Q: What surface does this minibinder cover on its target, an acyl dehydratase from Kiloniellaceae?

Target: MHSKYLDEFEAGQAYTTAKASLSEGQILDFAMMYDPQHMHIDHQAAETGPFGGVIASGFQTLSLSFRLFYDLGLIRQTNIIGVGMDELRWTAPVYPKDALQVMARVTEVRPSASKPDRGTLKWYLETINHKGDMVMHVDLIMILRRDPSQA

Starting binder: MTAREFAELYGRQVAYIIVKELDVNAMSDEEVERTLRREVEGMLDRAFQFIRMLYPGGADDGISEADLRAEARRLWLAELRRLVRAKRAAA

Predicted complex (target, then binder):
Amino acid sequence: MHSKYLDEFEAGQAYTTAKASLSEGQILDFAMMYDPQHMHIDHQAAETGPFGGVIASGFQTLSLSFRLFYDLGLIRQTNIIGVGMDELRWTAPVYPKDALQVMARVTEVRPSASKPDRGTLKWYLETINHKGDMVMHVDLIMILRRDPSQA
Amino acid sequence: MTAREFAELYGRQVAYIIVKELDVNAMSDEEVERTLRREVEGMLDRAFQFIRMLYPGGADDGISEADLRAEARRLWLAELRRLVRAKRAAA
Repeated sequence: MHSKYLDEFEAGQAYTTAKASLSEGQILDFAMMYDPQHMHIDHQAAETGPFGGVIASGFQTLSLSFRLFYDLGLIRQTNIIGVGMDELRWTAPVYPKDALQVMARVTEVRPSASKPDRGTLKWYLETINHKGDMVMHVDLIMILRRDPSQA
Repeated sequence: MTAREFAELYGRQVAYIIVKELDVNAMSDEEVERTLRREVEGMLDRAFQFIRMLYPGGADDGISEADLRAEARRLWLAELRRLVRAKRAAA
């Protein structure tokens, strides 16, 4: 998949990523580094807890979801910078070995009024597990290059 | 948390994961011991990457990284052996 300039996107375009999963070790390593809550680390406590086992940090699910999206190759050479996220929700737990896939949809394409070589691209992302459950959604906001032949 | 507390927590949880995934009843004692010694070195490498990142000034009590690593090796190998014995007894 080739990188696209801002001008090549339009609202409503949708993409589906490859699938990926997290091992117990990956979940532990992330949690020990970034989110050391017991539901992400302590297997004994988690087995008798409300989730019945260790679950991934929501931050890890978000990071993996962006990696799946990034690997579509649509923005690899044209993204200038991520600006932020809106409406992040974690809607179901993620267990070790759950197969996750992202569905990404363009929600807004807005050329910059002040800088003709770039503009804003917004996405809605949702992450789905192998059972069809949505485990998170988020709006991504990024600044992309415009086609230099049209700037 | 301190570097020592990090090492203790990480070692306990990784040891559980490692032994959970081993088919200890299909392995000889020699195969188990060789596997656990190899696994401990991998555990140490990952843990001390995190520890150097999170605790760049070292442990609060002044223990050297080399000494903390040696202590962790001993304790984690003991924990792995304990978990293997428990798993075999439960079979």

A: Two helices of the 91-residue binder lie across a mostly helical patch, where the target's hydrophobic L28, M32, M33 and I41 sit alongside H43 and the acidic E24, D29, D42 and E47. All structures and outcomes here are computed, so the verdicts reflect predictions rather than measured binding. Each round edits the reference, meaning the best binder so far, and is compared with it.

Q: What happens with Y10M, Q13R and R46S together?

A: In binder helix 1, Y10 touches target M32 and hydrogen-bonds to D29, while Q13 touches target L28 and I41 and hydrogen-bonds to H43. In helix 2, R46 forms a salt bridge with target D29. The modelled interaction gets much weaker. The binder cannot be placed reliably, and no single edit can be blamed.

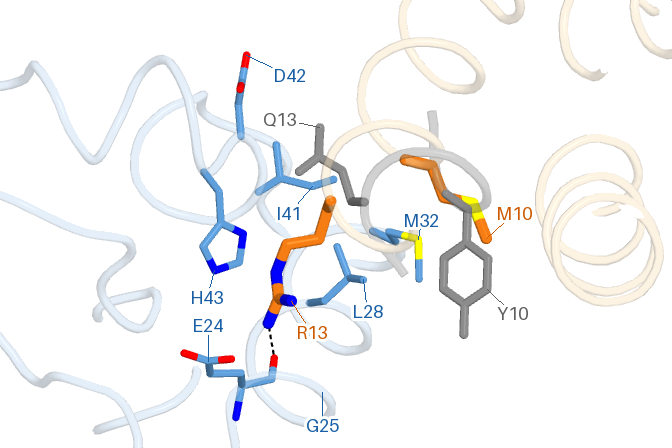
Q13R and Y10M near target L28, M32, I41 and H43, with old side chains gray, new ones orange and target residues blue. Only one of the repeated predictions is pictured each time, with dashes for its possible hydrogen bonds; some don't hold up in repeat predictions, and the text doesn't count them.

Q: What about V14R?

A: V14, in helix 1, rests against target L28. The edit is predicted to be advantageous and enters the reference. Arginine keeps that contact, reaches target G25 and forms a salt bridge with D29, so its length and positive charge probably suit this acidic spot.

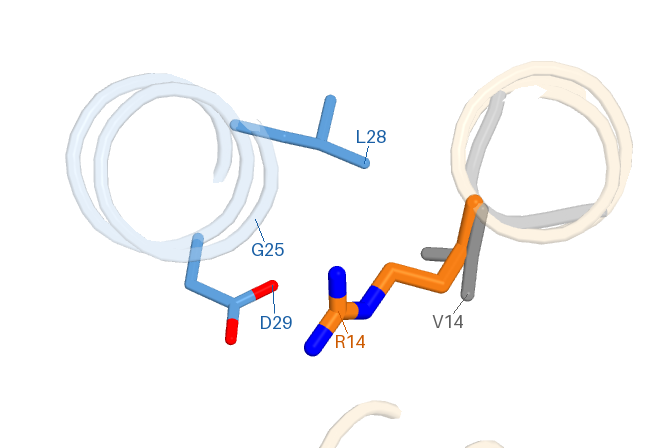
V14R with target G25, L28 and D29.

Q: And L54N?

A: L54, in helix 2, lies against target M33. This variant is inferior by the score. Asparagine only grazes target M32 and M33, and a small polar amide is probably a poor partner for methionines.

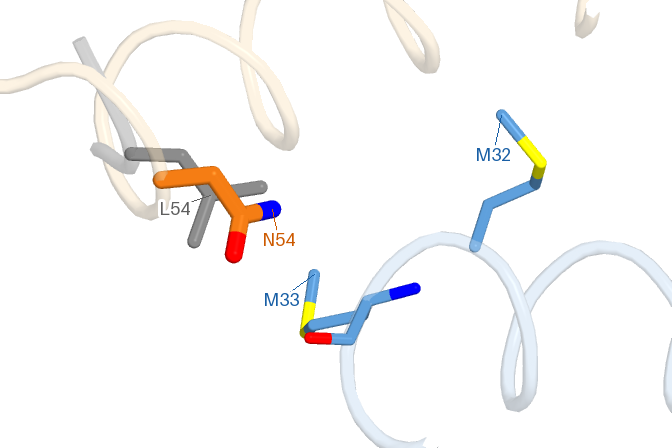
L54N beside target M32 and M33.

Q: What does Y10Q do?

A: Y10 now touches target L28 and M32 and hydrogen-bonds to D29. Replacing it is predicted to be very damaging. Glutamine retains only the M32 contact, and binder R14 loses target G25. The tyrosine seems to supply both a broad packing surface and a well-placed hydroxyl.

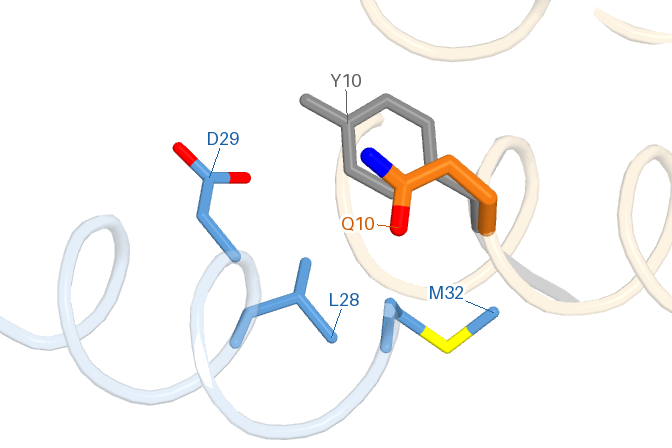
Y10Q with target L28, D29 and M32.

Q: How does I17T fare?

A: I17, in helix 1, sits against target E24 and L28. The modelled interaction gets weaker. Threonine touches only E24, and binder Y10 also loses target L28, suggesting that hydrophobic bulk here helps cover that leucine. A new salt bridge from binder E21 to target K97 does not make up the difference.

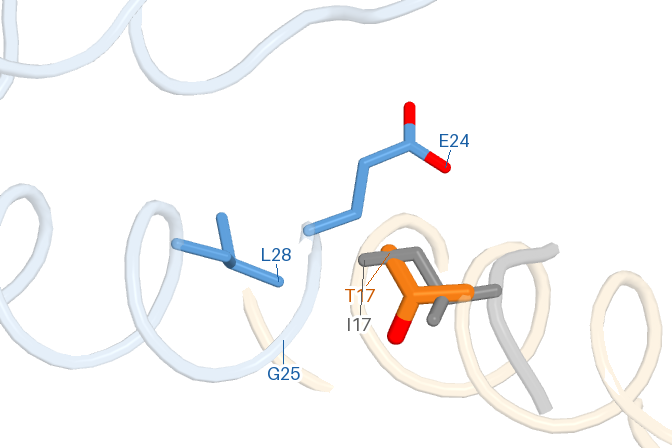
I17T near target E24, G25 and L28.

Q: What comes of E21D?

A: E21, in helix 1, lies close to the similarly charged target E24. The edit is predicted to be tolerated, with no real change, so the reference stays. Aspartate leaves a negative charge near E24, presumably preserving any repulsion.

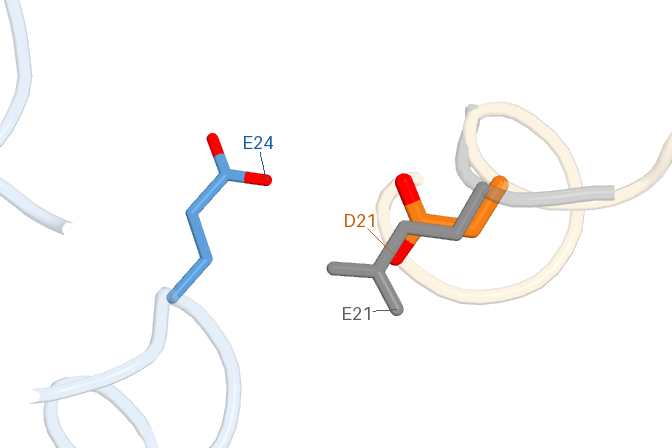
E21D beside target E24.

Q: And a round combining Y16L, R46K and M53V?

A: Y16, in helix 1, touches target H43. In helix 2, R46 pairs with target D29 and M53 touches target M33. The result is about level by the score and is not kept. Leucine has no stable contact, lysine touches D29 without a salt bridge, and valine still meets M33. The lost contacts seem dispensable, though the edits could offset one another.

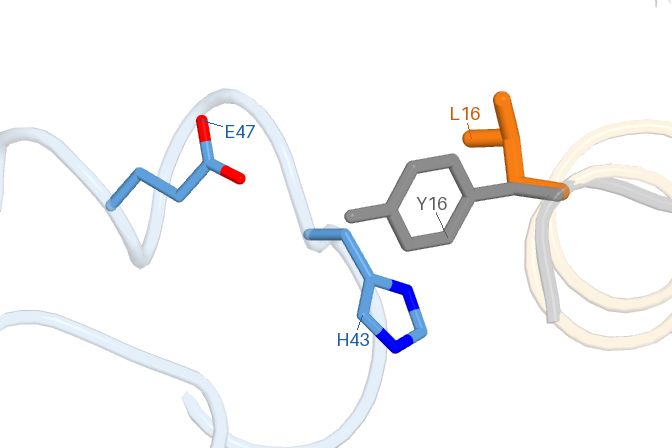
Y16L with target H43 and E47.

Q: What about K20S?

A: K20, in helix 1, makes a salt bridge with target E24. The modelled interaction is essentially unchanged, and the reference keeps lysine. Serine hardly reaches E24, so the bridge probably adds little, as is common for exposed charge pairs.

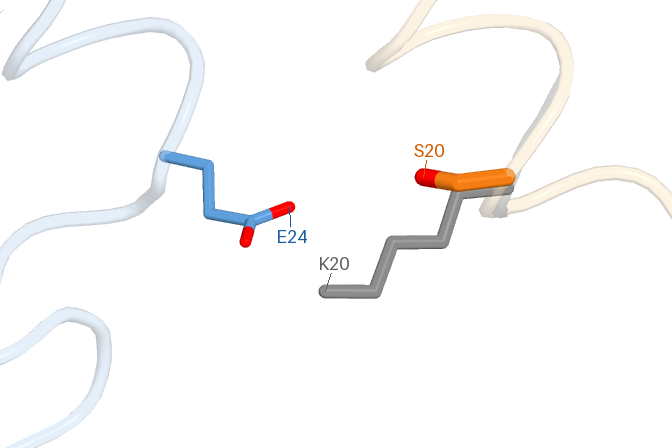
K20S beside target E24.

Q: How does R14L compare?

A: R14 touches target G25 and L28 and pairs with D29. By the score, leucine is inferior. Like the original valine, it contacts only L28, which suggests that hydrophobic bulk cannot replace arginine's reach and charge.

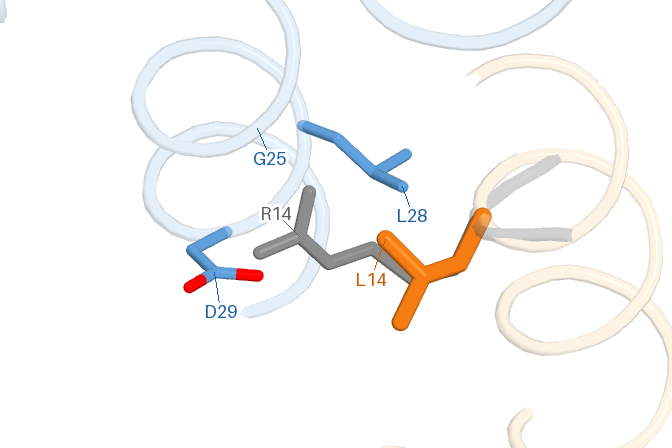
R14L near target G25, L28 and D29.

Q: What does Q13R do alone?

A: Q13 nestles against target L28, I41 and D42 and hydrogen-bonds to both backbone and side chain of H43. The modelled interaction gets far weaker. Arginine gains a salt bridge to D42 and a hydrogen bond to the I41 backbone, but the H43 bonds vanish and binder L9 loses target I41. Fit apparently matters more here than complementary charge.

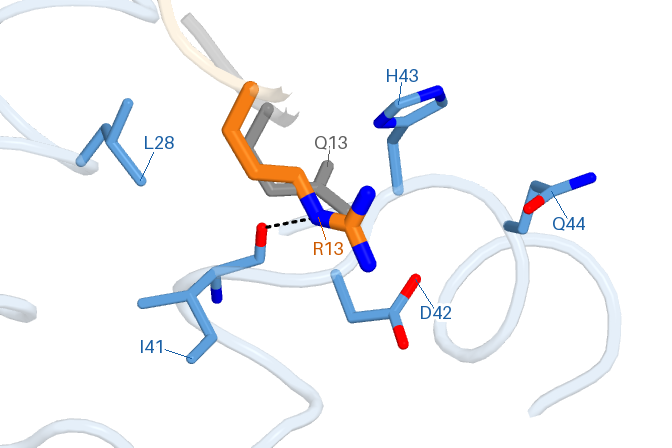
Q13R with target L28, I41, D42 and H43.

Q: And F50L?

A: F50, in helix 2, spans target D29 and M33. The edit is predicted to be damaging. Leucine only brushes them, probably because it lacks the ring's reach. Binder R14 also trades its packing against target G25 for a hydrogen bond to that backbone.

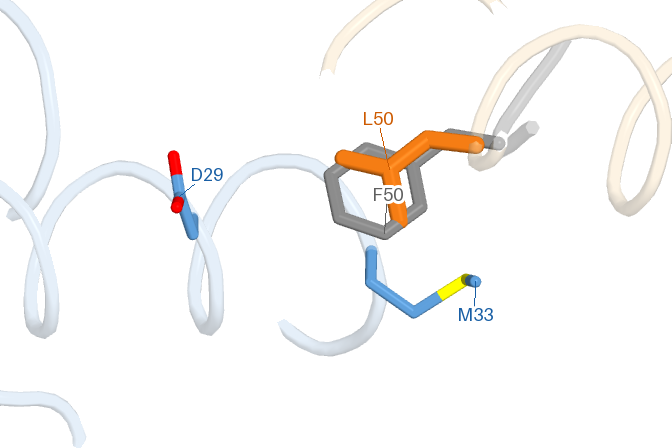
F50L beside target D29 and M33.

Q: What happens with F6A?

A: F6, in helix 1, leans on target M32. Alanine is predicted to be tolerated, without gain, and is not adopted. It scarcely meets M32, while binder F50 shifts from target D29 to M32, perhaps compensating. Binder L54 also loses target M33.

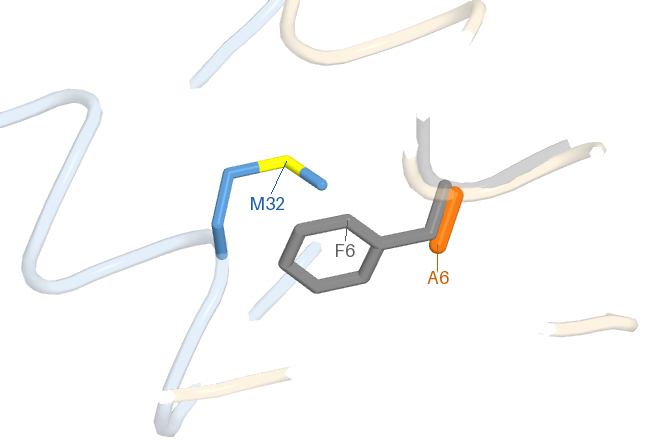
F6A beside target M32.

Q: How about M53Q?

A: M53 lies against target M33. The modelled interaction gets stronger, and Q53 joins the reference. Glutamine still touches M33, and binder R14 gains a hydrogen bond to the target G25 backbone. The contacts at position 53 itself do not explain the gain.

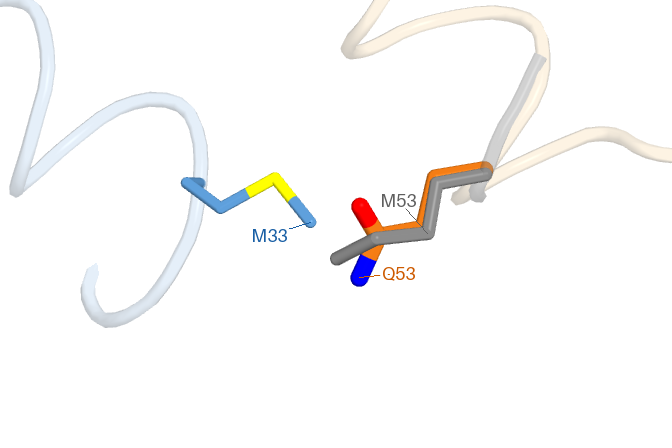
M53Q with target M33.

Q: What do Y10L, I17V and L54Y do together?

A: Y10 contacts target L28, D29 and M32, I17 now meets target E24, L28 and H43, and L54 touches target M33. The combination is far inferior by the score, and its binding arrangement is too uncertain to read. Losing Y10 is a plausible cause, given Y10Q, but this round cannot separate the edits.

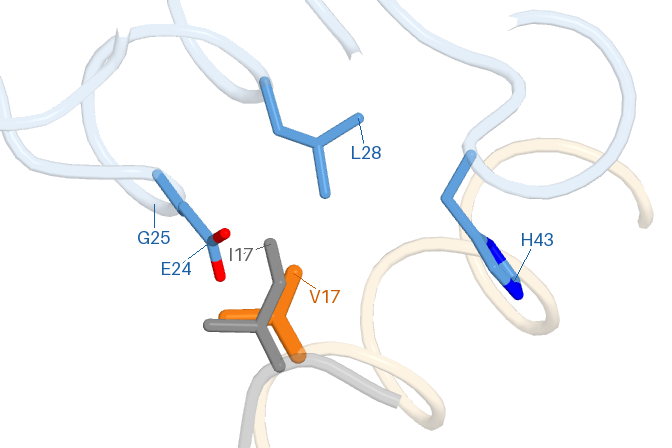
I17V near target E24, L28 and H43.

Q: And Q13S?

A: Q13 still touches target L28, I41 and D42 and hydrogen-bonds to H43. With serine, the modelled interaction gets weaker. It keeps L28 and bonds to the I41 backbone, but seems too short to engage H43.

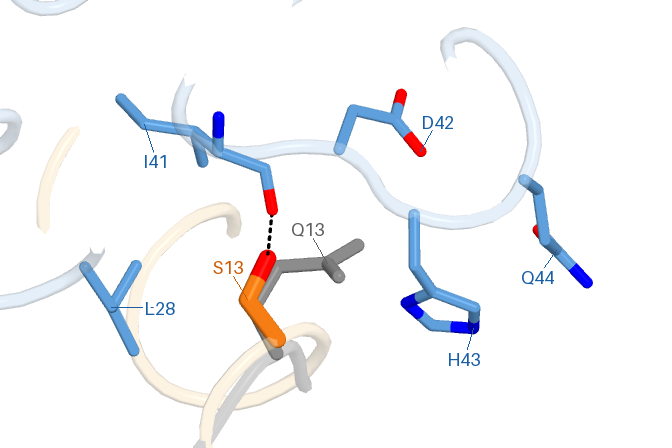
Q13S with target L28, I41, D42 and H43.

Q: What follows from Q13E, A47V and F50M?

A: Q13 has those same contacts. In helix 2, A47 has no lasting target contact, and F50 touches target D29 and M33. The set is superior by the score and becomes the reference. Glutamate preserves glutamine's packing and H43 bonds despite the nearby negative D42, probably because their shapes are alike. Valine stays off the target, and methionine touches only M33. Binder M1 loses target P36, and binder I17 loses target H43. These contacts leave the gain unexplained, and no edit can take sole credit.

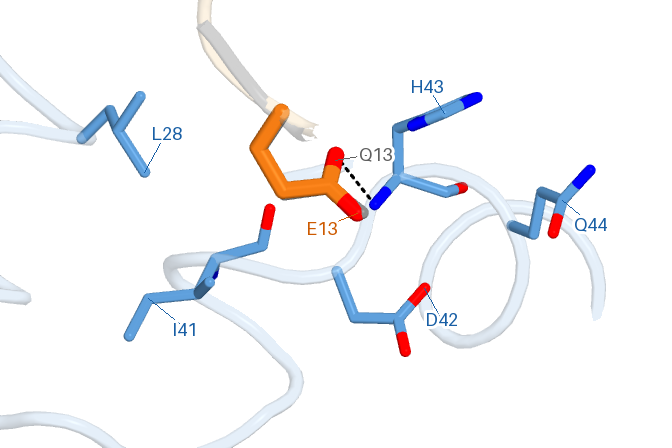
Q13E near target L28, I41, D42 and H43.

Q: What about F6Y, R12W and E13Y?

A: Along helix 1, F6 touches target M32, R12 forms a salt bridge with target D42, and E13 contacts target L28, I41 and D42 while bonding to H43. Together the edits are predicted to be severely damaging. Y6 adds a bond to the M32 backbone, W12 meets target H43 and Q44, and Y13 packs broadly and bonds to target E24. However, the D42 bridge and H43 bonds disappear, as does binder Y10's bond to target D29. Binder L9 and I17 lose target M32 and L28, respectively. The larger rings may displace the helix, though their effects are not isolated.

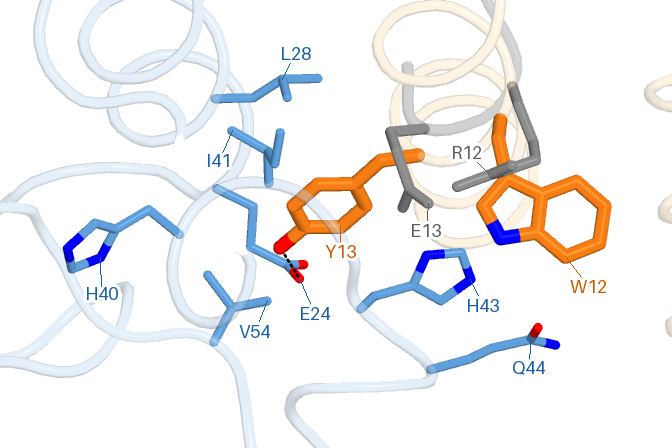
E13Y and R12W with target E24, L28, I41, H43 and Q44.

Q: Which design comes out best overall?

A: The reference carrying Q13E, V14R, A47V, F50M and M53Q is far superior to the start by the score, and its interface is predicted with confidence.

Final binder: MTAREFAELYGRERAYIIVKELDVNAMSDEEVERTLRREVEGMLDRVFQMIRQLYPGGADDGISEADLRAEARRLWLAELRRLVRAKRAAA

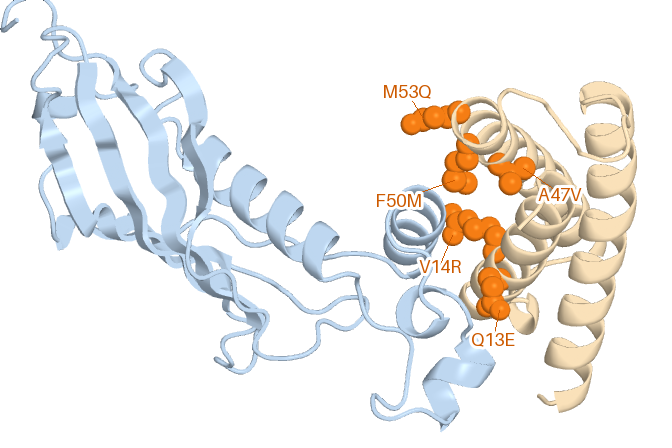
The final complex, with the target pale blue, the binder pale orange and side chains that differ from the start as orange spheres.

Q: What does this target want from a binder?

A: The predictions favor an interface built on binder helix 1. Tyrosine at 10 covers target L28 and M32 and bonds to D29, glutamine or glutamate at 13 bonds to target H43, and isoleucine at 17 covers L28. Arginine is preferred at 14, although its salt bridge to target D29 is absent from the final model. On helix 2, they favor surrounding target M33 with phenylalanine or methionine at 50, glutamine at 53 and leucine at 54.

Binder positions 6, 16, 20, 21 and 46 look more forgiving, on limited evidence. The predictions argue against replacing Y10, putting small polar residues at 17 or 54, using leucine at 14 or 50, or giving up position 13's hydrogen bonds to target H43, even for a salt bridge.